User: The target is a CDI immunity protein domain-containing protein from Bacillales. What is its binding site like?

Target sequence: MKKLLDSSDLISLEHLPVQDLINFCYTYGVFKRAVECLSTGIGFGTDFGGFTFWSDIDEYDKTFYEEEFIGTEIEYGDNSVIIYYDILFHYLKLAANRYIEQNPHDEQEVEKYLEDMKRNLNIEEEI

Starting minibinder: MLDLESMSKAELRRVRQRVIWRYGPWVEGARQPFIMPPLNERQAGLTEEDVKEILAEIFRRHN

A model of the two together, with the target as the first chain:
């Protein structure tokens, strides 16, 4: 089974949907596409879950939420979690580094997407 | 085909989201791409009429 994240990578057990969805994307050959979408600040969907930024949500769907969230909602199966952009980026960068180890031809493209993501989501790295 | 009557508000939202993701071209306002691989072309799925009926029923049951 191909995996980019495992449970030892989780900062919190509540972040399990992030692990599951990232591993799902890798298993189905769409991890690079997933990173590309997130780099633009637009979420995406799959058959088993997806990523949603507040800006992705139309007016009707906002009625299902009590208030605007800051960050990204990750759904996988019947579970979901909302995490801040810096935490999302942490998991995505860790997964991307492992993806590159298995797919070295994609290194330049994936690293560009991560840089774009930092810029588009205003994510600060350590100085 | 789905048992929408028995679903909670949270379940209805989740079903709606999955339909919007998978059938986005038929849904006004859908922004998120559906990124599954195209290798299984012509898989059995819902018709455009089915999608519209499901979304309308979810809307009525939510409010």
């Amino acid at each position: 089974m191909k995996k980019l994240l495992d449970s030892s990578d989780l900062i919190s057990l509540e972040h399990l949907p992030v692990q599951d969805l990232i591993n799902f994307c890798y298993t189905y050959g769409v991890f690079k596409r997933a990173v590309e979408c997130l780099s633009t600040g637009i979420g995406f969907g799959t058959d088993f879950g997806g990523f949603t930024f507040w800006s992705d949500i139309d007016e009707y769907d906002k009625t299902f939420y009590e208030e605007e969230f800051i960050g990204t909602e990750i759904e996988y199966g019947d579970n979901s979690v909302i995490i801040y952009y810096d935490i999302l980026f942490h998991y995505l960068k860790l997964a991307a580094n492992r993806y590159i180890e298995q797919n070295p031809h994609d290194e330049q493209e994936v690293e560009k997407y991560l840089e774009d993501m930092k810029r588009n989501l205003n994510i600060e790295e350590e100085i | 085909m789905l048992d929408l009557e028995s679903m909670s508000k949270a379940e209805l939202r989740r079903v709606r989201q999955r339909v919007i993701w998978r059938y986005g071209p038929w849904v006004e306002g859908a922004r998120q791409p559906f990124i599954m691989p195209p290798l299984n072309e012509r898989q059995a799925g819902l018709t455009e009429e089915d999608v519209k009926e499901i979304l309308a029923e979810i809307f009525r049951r939510h409010n």

Advisor: The site centres on a glycine-rich stretch of strands, from target F44 to T52. Around it lie acidic residues, including D58, D61, E73, E75 and D78, and the aromatic Y60 and F64. The binder meets it with two helices and the loop between them. Structures and binding changes alike come from a model's prediction of each variant's interface, not from measurement.

User: The starting design is the first reference. What does R14->H/R31->M/H62->L do?

Advisor: Predicted binding is far weaker. In the reference, binder R14 rests against target D78, R31 hydrogen-bonds to the backbone of target S55, and H62 touches target Y60, T63 and F64. The variant cannot be placed reliably, and no single mutation can be blamed.

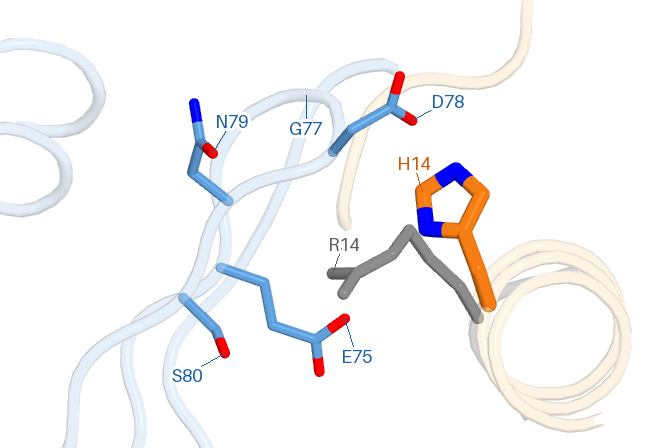
R14->H overlaid on the reference pose near target E75 and D78, with the old side chain gray, the new one orange and target residues blue. In every panel, a dashed line is a polar contact in that particular model; a bond that most other predictions lack is treated as absent in the text.

User: What about R16->V?

Advisor: Computed binding drops sharply. Binder R16, in the first helix, forms salt bridges with target D58 and D61 and lies against Y60. The variant's pose is uncertain, but a short, uncharged valine presumably cannot serve this acidic patch.

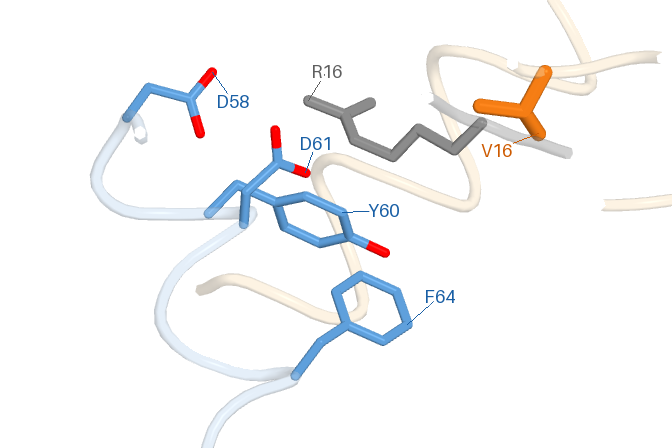
R16->V overlaid on the reference pose, beside target D58, Y60 and D61.

User: And F59->K/H62->L, in the second helix?

Advisor: Predicted binding is stronger, and this becomes the reference. Binder K59 touches target Y60 as phenylalanine did, while L62 keeps only the contact with target F64. A few first-helix contacts also disappear, so the contacts do not explain the gain. Lysine's charge may simply suit an acidic target.

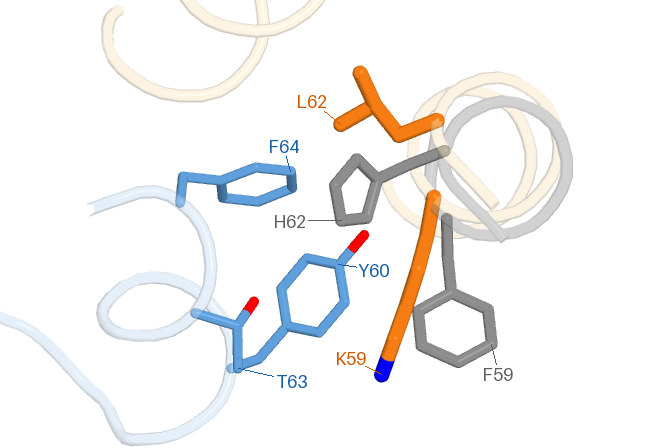
F59->K/H62->L with target Y60, T63 and F64.

User: The next round is Q17->K/P37->V. How does it fare?

Advisor: Computed binding goes down a long way. Binder Q17, in the first helix, only grazes target E75, and loop residue P37 hardly reaches target V30. Such light contacts, and no dependable pose for the variant, leave the loss unexplained.

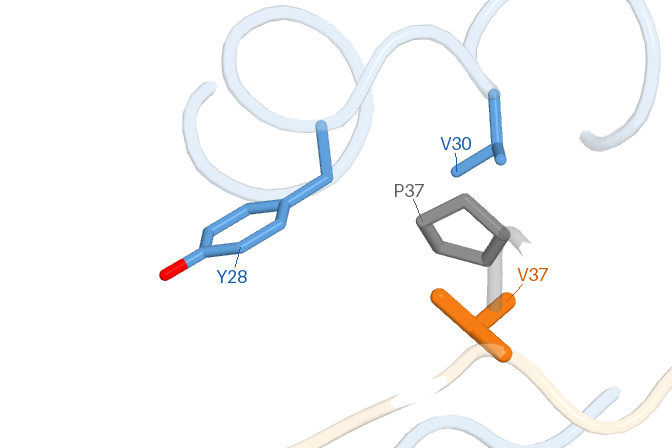
P37->V overlaid on the reference pose, near target Y28 and V30.

User: What happens with R14->K/R18->E?

Advisor: Binding is predicted to be much weaker. These first-helix arginines form salt bridges, R14 with target D78 and R18 with target E75, and R18 also bonds to the target's G77 backbone. The new pose is unreliable. Lysine keeps its charge, so repulsion of the glutamate is the likelier cause, though it is not isolated.

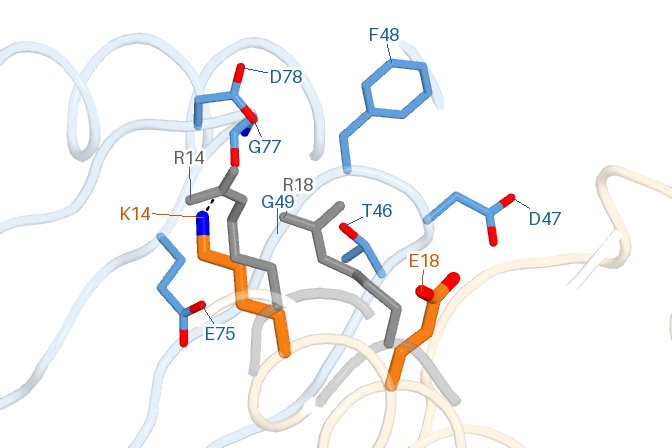
R14->K/R18->E with target E75, G77 and D78.

User: How about F34->H/M36->G, in the loop?

Advisor: Predicted binding is about the same, so the reference stays. Binder H34 keeps phenylalanine's contacts with target G45 and T46 and adds hydrogen bonds to D47. Binder G36 gives up methionine's packing against target F24 and Y28. A gain and a loss may cancel, or both may be small.

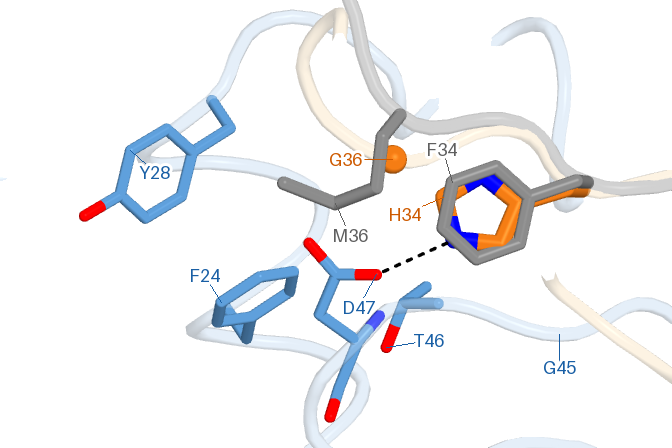
F34->H/M36->G with target F24, Y28, T46 and D47.

User: And P33->S/I35->F?

Advisor: Computed binding falls steeply. Both loop positions keep their backbone hydrogen bonds to target G45, but serine loses proline's contact with target F44, and phenylalanine trades target A34 and T46 for C37. Binder Q32 also loses its contact with F44. Side-chain fit probably matters here, beyond backbone pairing.

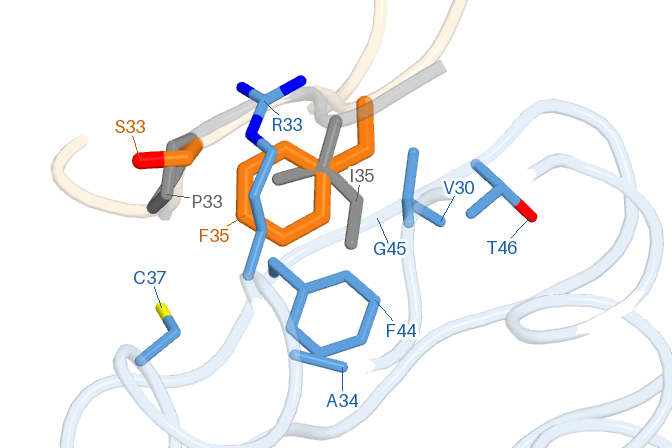
P33->S/I35->F with target V30, A34, C37 and F44.

User: What does N40->D do alone?

Advisor: It leaves predicted binding essentially unchanged and is not kept. Neither side chain at this binder loop position makes a lasting contact with the target.

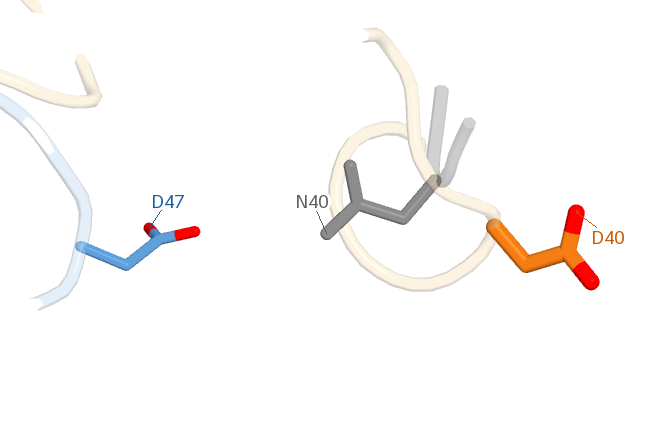
N40->D near target D47.

User: What about Q17->R/M36->G/N40->D?

Advisor: Computed binding goes up, and all three mutations enter the reference. Where glutamine only brushed target E75, binder R17 forms salt bridges with target D61, E73 and E75, hydrogen-bonds to Y65 and touches T52. Binder G36 loses methionine's packing, and D40 has no stable partner. Arginine's reach into the acidic cluster is the likeliest source of the gain, although it is not tested alone.

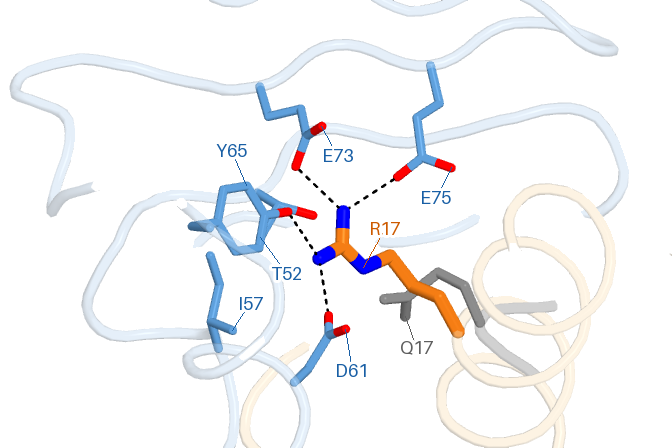
Q17->R with target T52, D61, Y65, E73 and E75.

User: How does R14->E/R16->Y compare?

Advisor: Predicted binding is far weaker. Binder E14 loses the salt bridge to target D78 and sits near the like-charged E75. Binder Y16 still touches target Y60, but its salt bridge to D58 becomes a hydrogen bond. Binder R18 also lets go of target E75 and G77. Both mutations remove positive charge, which plausibly hurts on this surface.

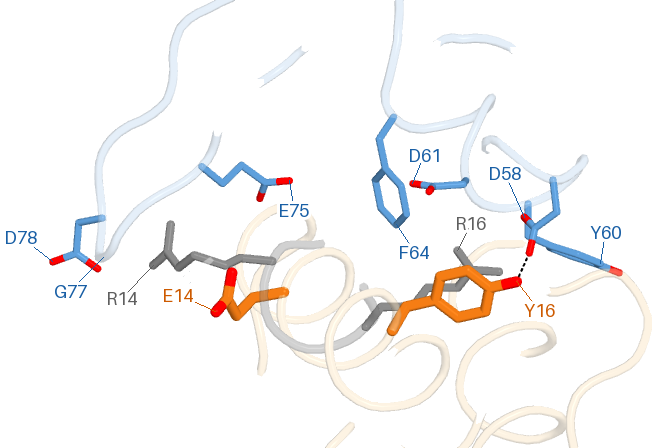
R14->E/R16->Y with target D58, Y60, E75 and D78.

User: And R13->P?

Advisor: Computed binding goes down. Proline keeps binder R13's contact with target F64 but loses its salt bridge to D61, which pairs with binder R16 instead. The missing charge probably matters, and proline may also strain the first helix.

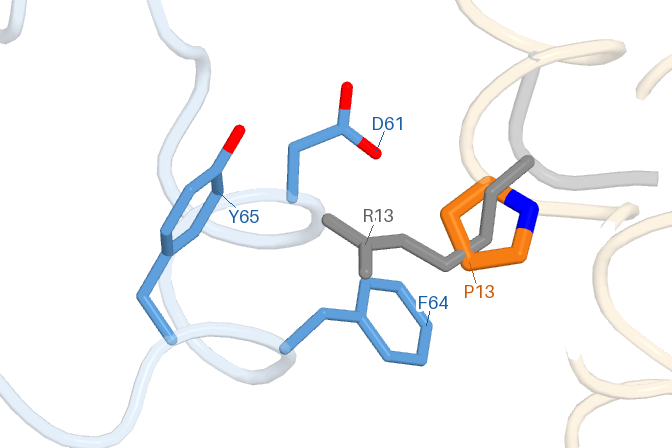
R13->P with target D61, F64 and Y65.

User: What comes of R13->W/W21->Y?

Advisor: Much weaker predicted binding. Binder W13 lies against target D61 and F64 without a salt bridge. Further along the helix, Y21 still covers target G45, G49 and G50 and adds a hydrogen bond to E75, while binder R17 loses its bridge to that glutamate. Either the lost charge or the smaller ring could be responsible.

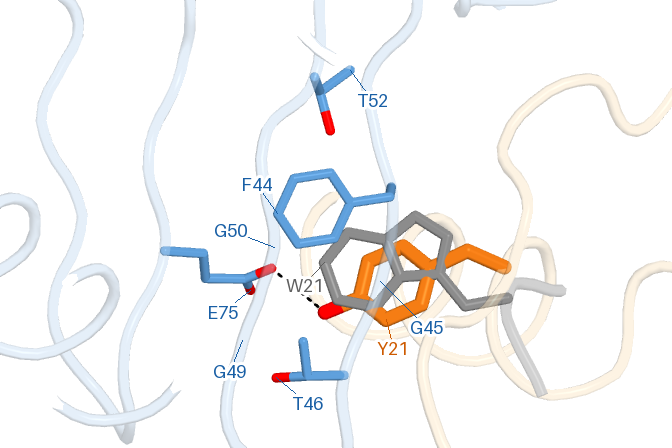
W21->Y with target G45, G49, G50 and E75.

User: This round is I20->L/F34->Y/K59->R. What happens?

Advisor: Predicted binding is weaker. Binder L20, in the first helix, still only skims target D58, and R59 still touches target Y60. Binder Y34 swaps packing against target D47 for a hydrogen bond. Nearby, binder R31 loses its salt bridge to target D56 and Q32 its contact with target F44, suggesting a disturbed loop, though the responsible mutation is unclear.

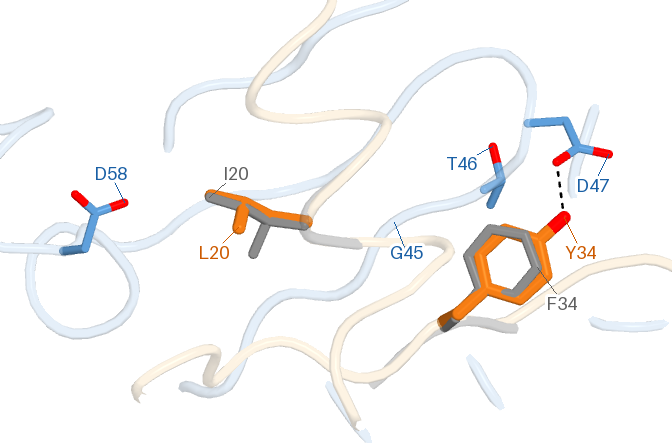
I20->L/F34->Y with target G45, T46, D47 and D58.

User: What about R13->T?

Advisor: There is a large fall in computed binding. Threonine scarcely reaches target F64, and both binder positions 13 and 17 lose their salt bridges to target D61, though binder R16 gains one. Proline spared the F64 contact and R17's bridge, which may explain its smaller cost.

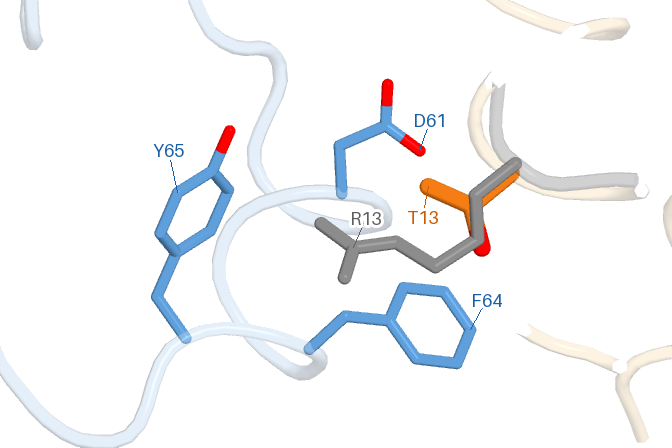
R13->T with target D61, F64 and Y65.

User: And F34->H by itself?

Advisor: Predicted binding is stronger, making this the reference. Binder H34 stays against target T46 and hydrogen-bonds to both the backbone and side chain of D47, which phenylalanine's ring cannot do. Binder R18 also trades its bridge to target E75 for contacts with F48. A small polar ring seems to suit this spot. Its earlier pairing with M36->G, on a different reference, may have masked the benefit.

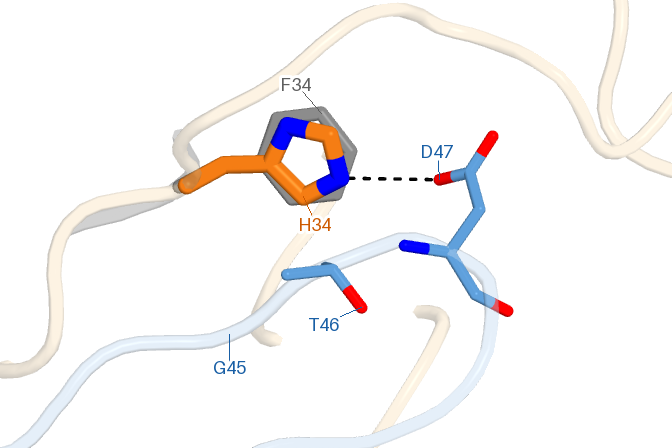
F34->H with target G45, T46 and D47.

User: How does R17->K/R22->E/L39->V fare?

Advisor: Computed binding goes down sharply. Binder K17 keeps the bridges to target E73 and E75 but loses D61 and Y65. Binder E22 loses a faint contact with target D47, and V39, in the loop, gives up leucine's packing against target F24, Y28 and F48. The shorter side chains at 17 and 39 may both contribute, as may the added negative charge.

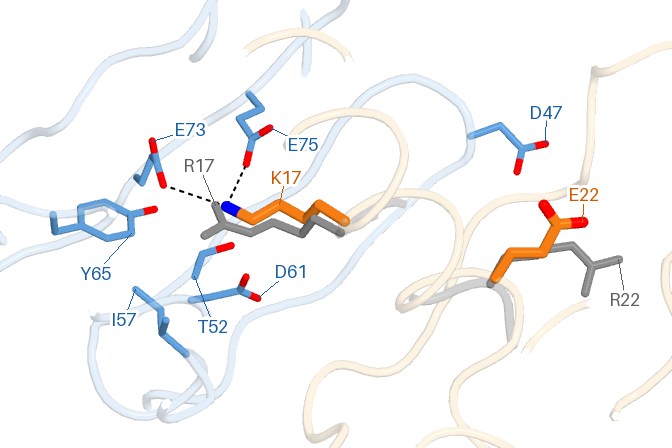
R17->K/R22->E with target D47, D61, Y65, E73 and E75.

User: And R16->K/D40->E?

Advisor: Binding is predicted to be far weaker. Binder K16 leaves target D58 and Y60 for D61, while binder R13 and R17 lose their bridges to that aspartate. Binder D40 touches target D47 in this reference and bonds to it through its backbone, but E40 does neither. Both mutations preserve charge, so geometry apparently matters too.

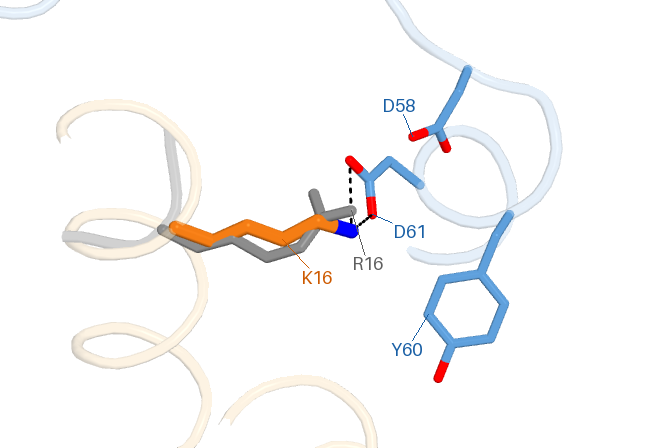
R16->K with target D58, Y60 and D61.

User: Which design comes out best overall?

Advisor: The one carrying Q17->R/F34->H/M36->G/N40->D/F59->K/H62->L. Its predicted binding is far stronger than the starting design's, and its interface is modelled with confidence.

Final sequence: MLDLESMSKAELRRVRRRVIWRYGPWVEGARQPHIGPPLDERQAGLTEEDVKEILAEIKRRLN

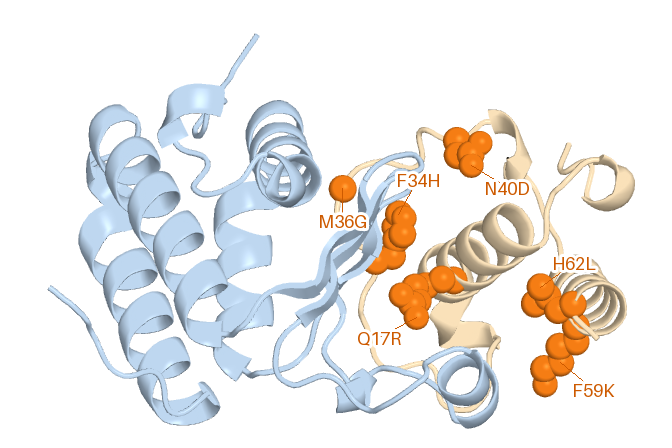
The final complex, with the target pale blue, the binder pale orange and side chains that differ from the start as orange spheres.

User: What does this target want from a binder?

Advisor: The predictions favor an arginine-rich first helix facing the acidic residues: binder R13 at target D61, R14 at D78, R16 at D58, and R17 among D61, E73 and E75. Binder R18 bonds to the target backbone, and W21 lays a broad ring over its glycines.

In the loop, they favor binder P33 and I35 fitting against target F44 while their backbones pair with G45, and a histidine at 34 bonding to target D47. Binder R31 and Q32 add polar contacts, and L39 meets target F24, Y28 and F48. From the second helix, K59 and L62 rest against target Y60 and F64.

The predictions argue against replacing binder R13 or R16, where single mutations give the clearest evidence. Combined mutations also caution against glutamates on the first helix's binding face, extra bulk at 35, a shorter side chain at 39, and treating lysine as a stand-in for arginine.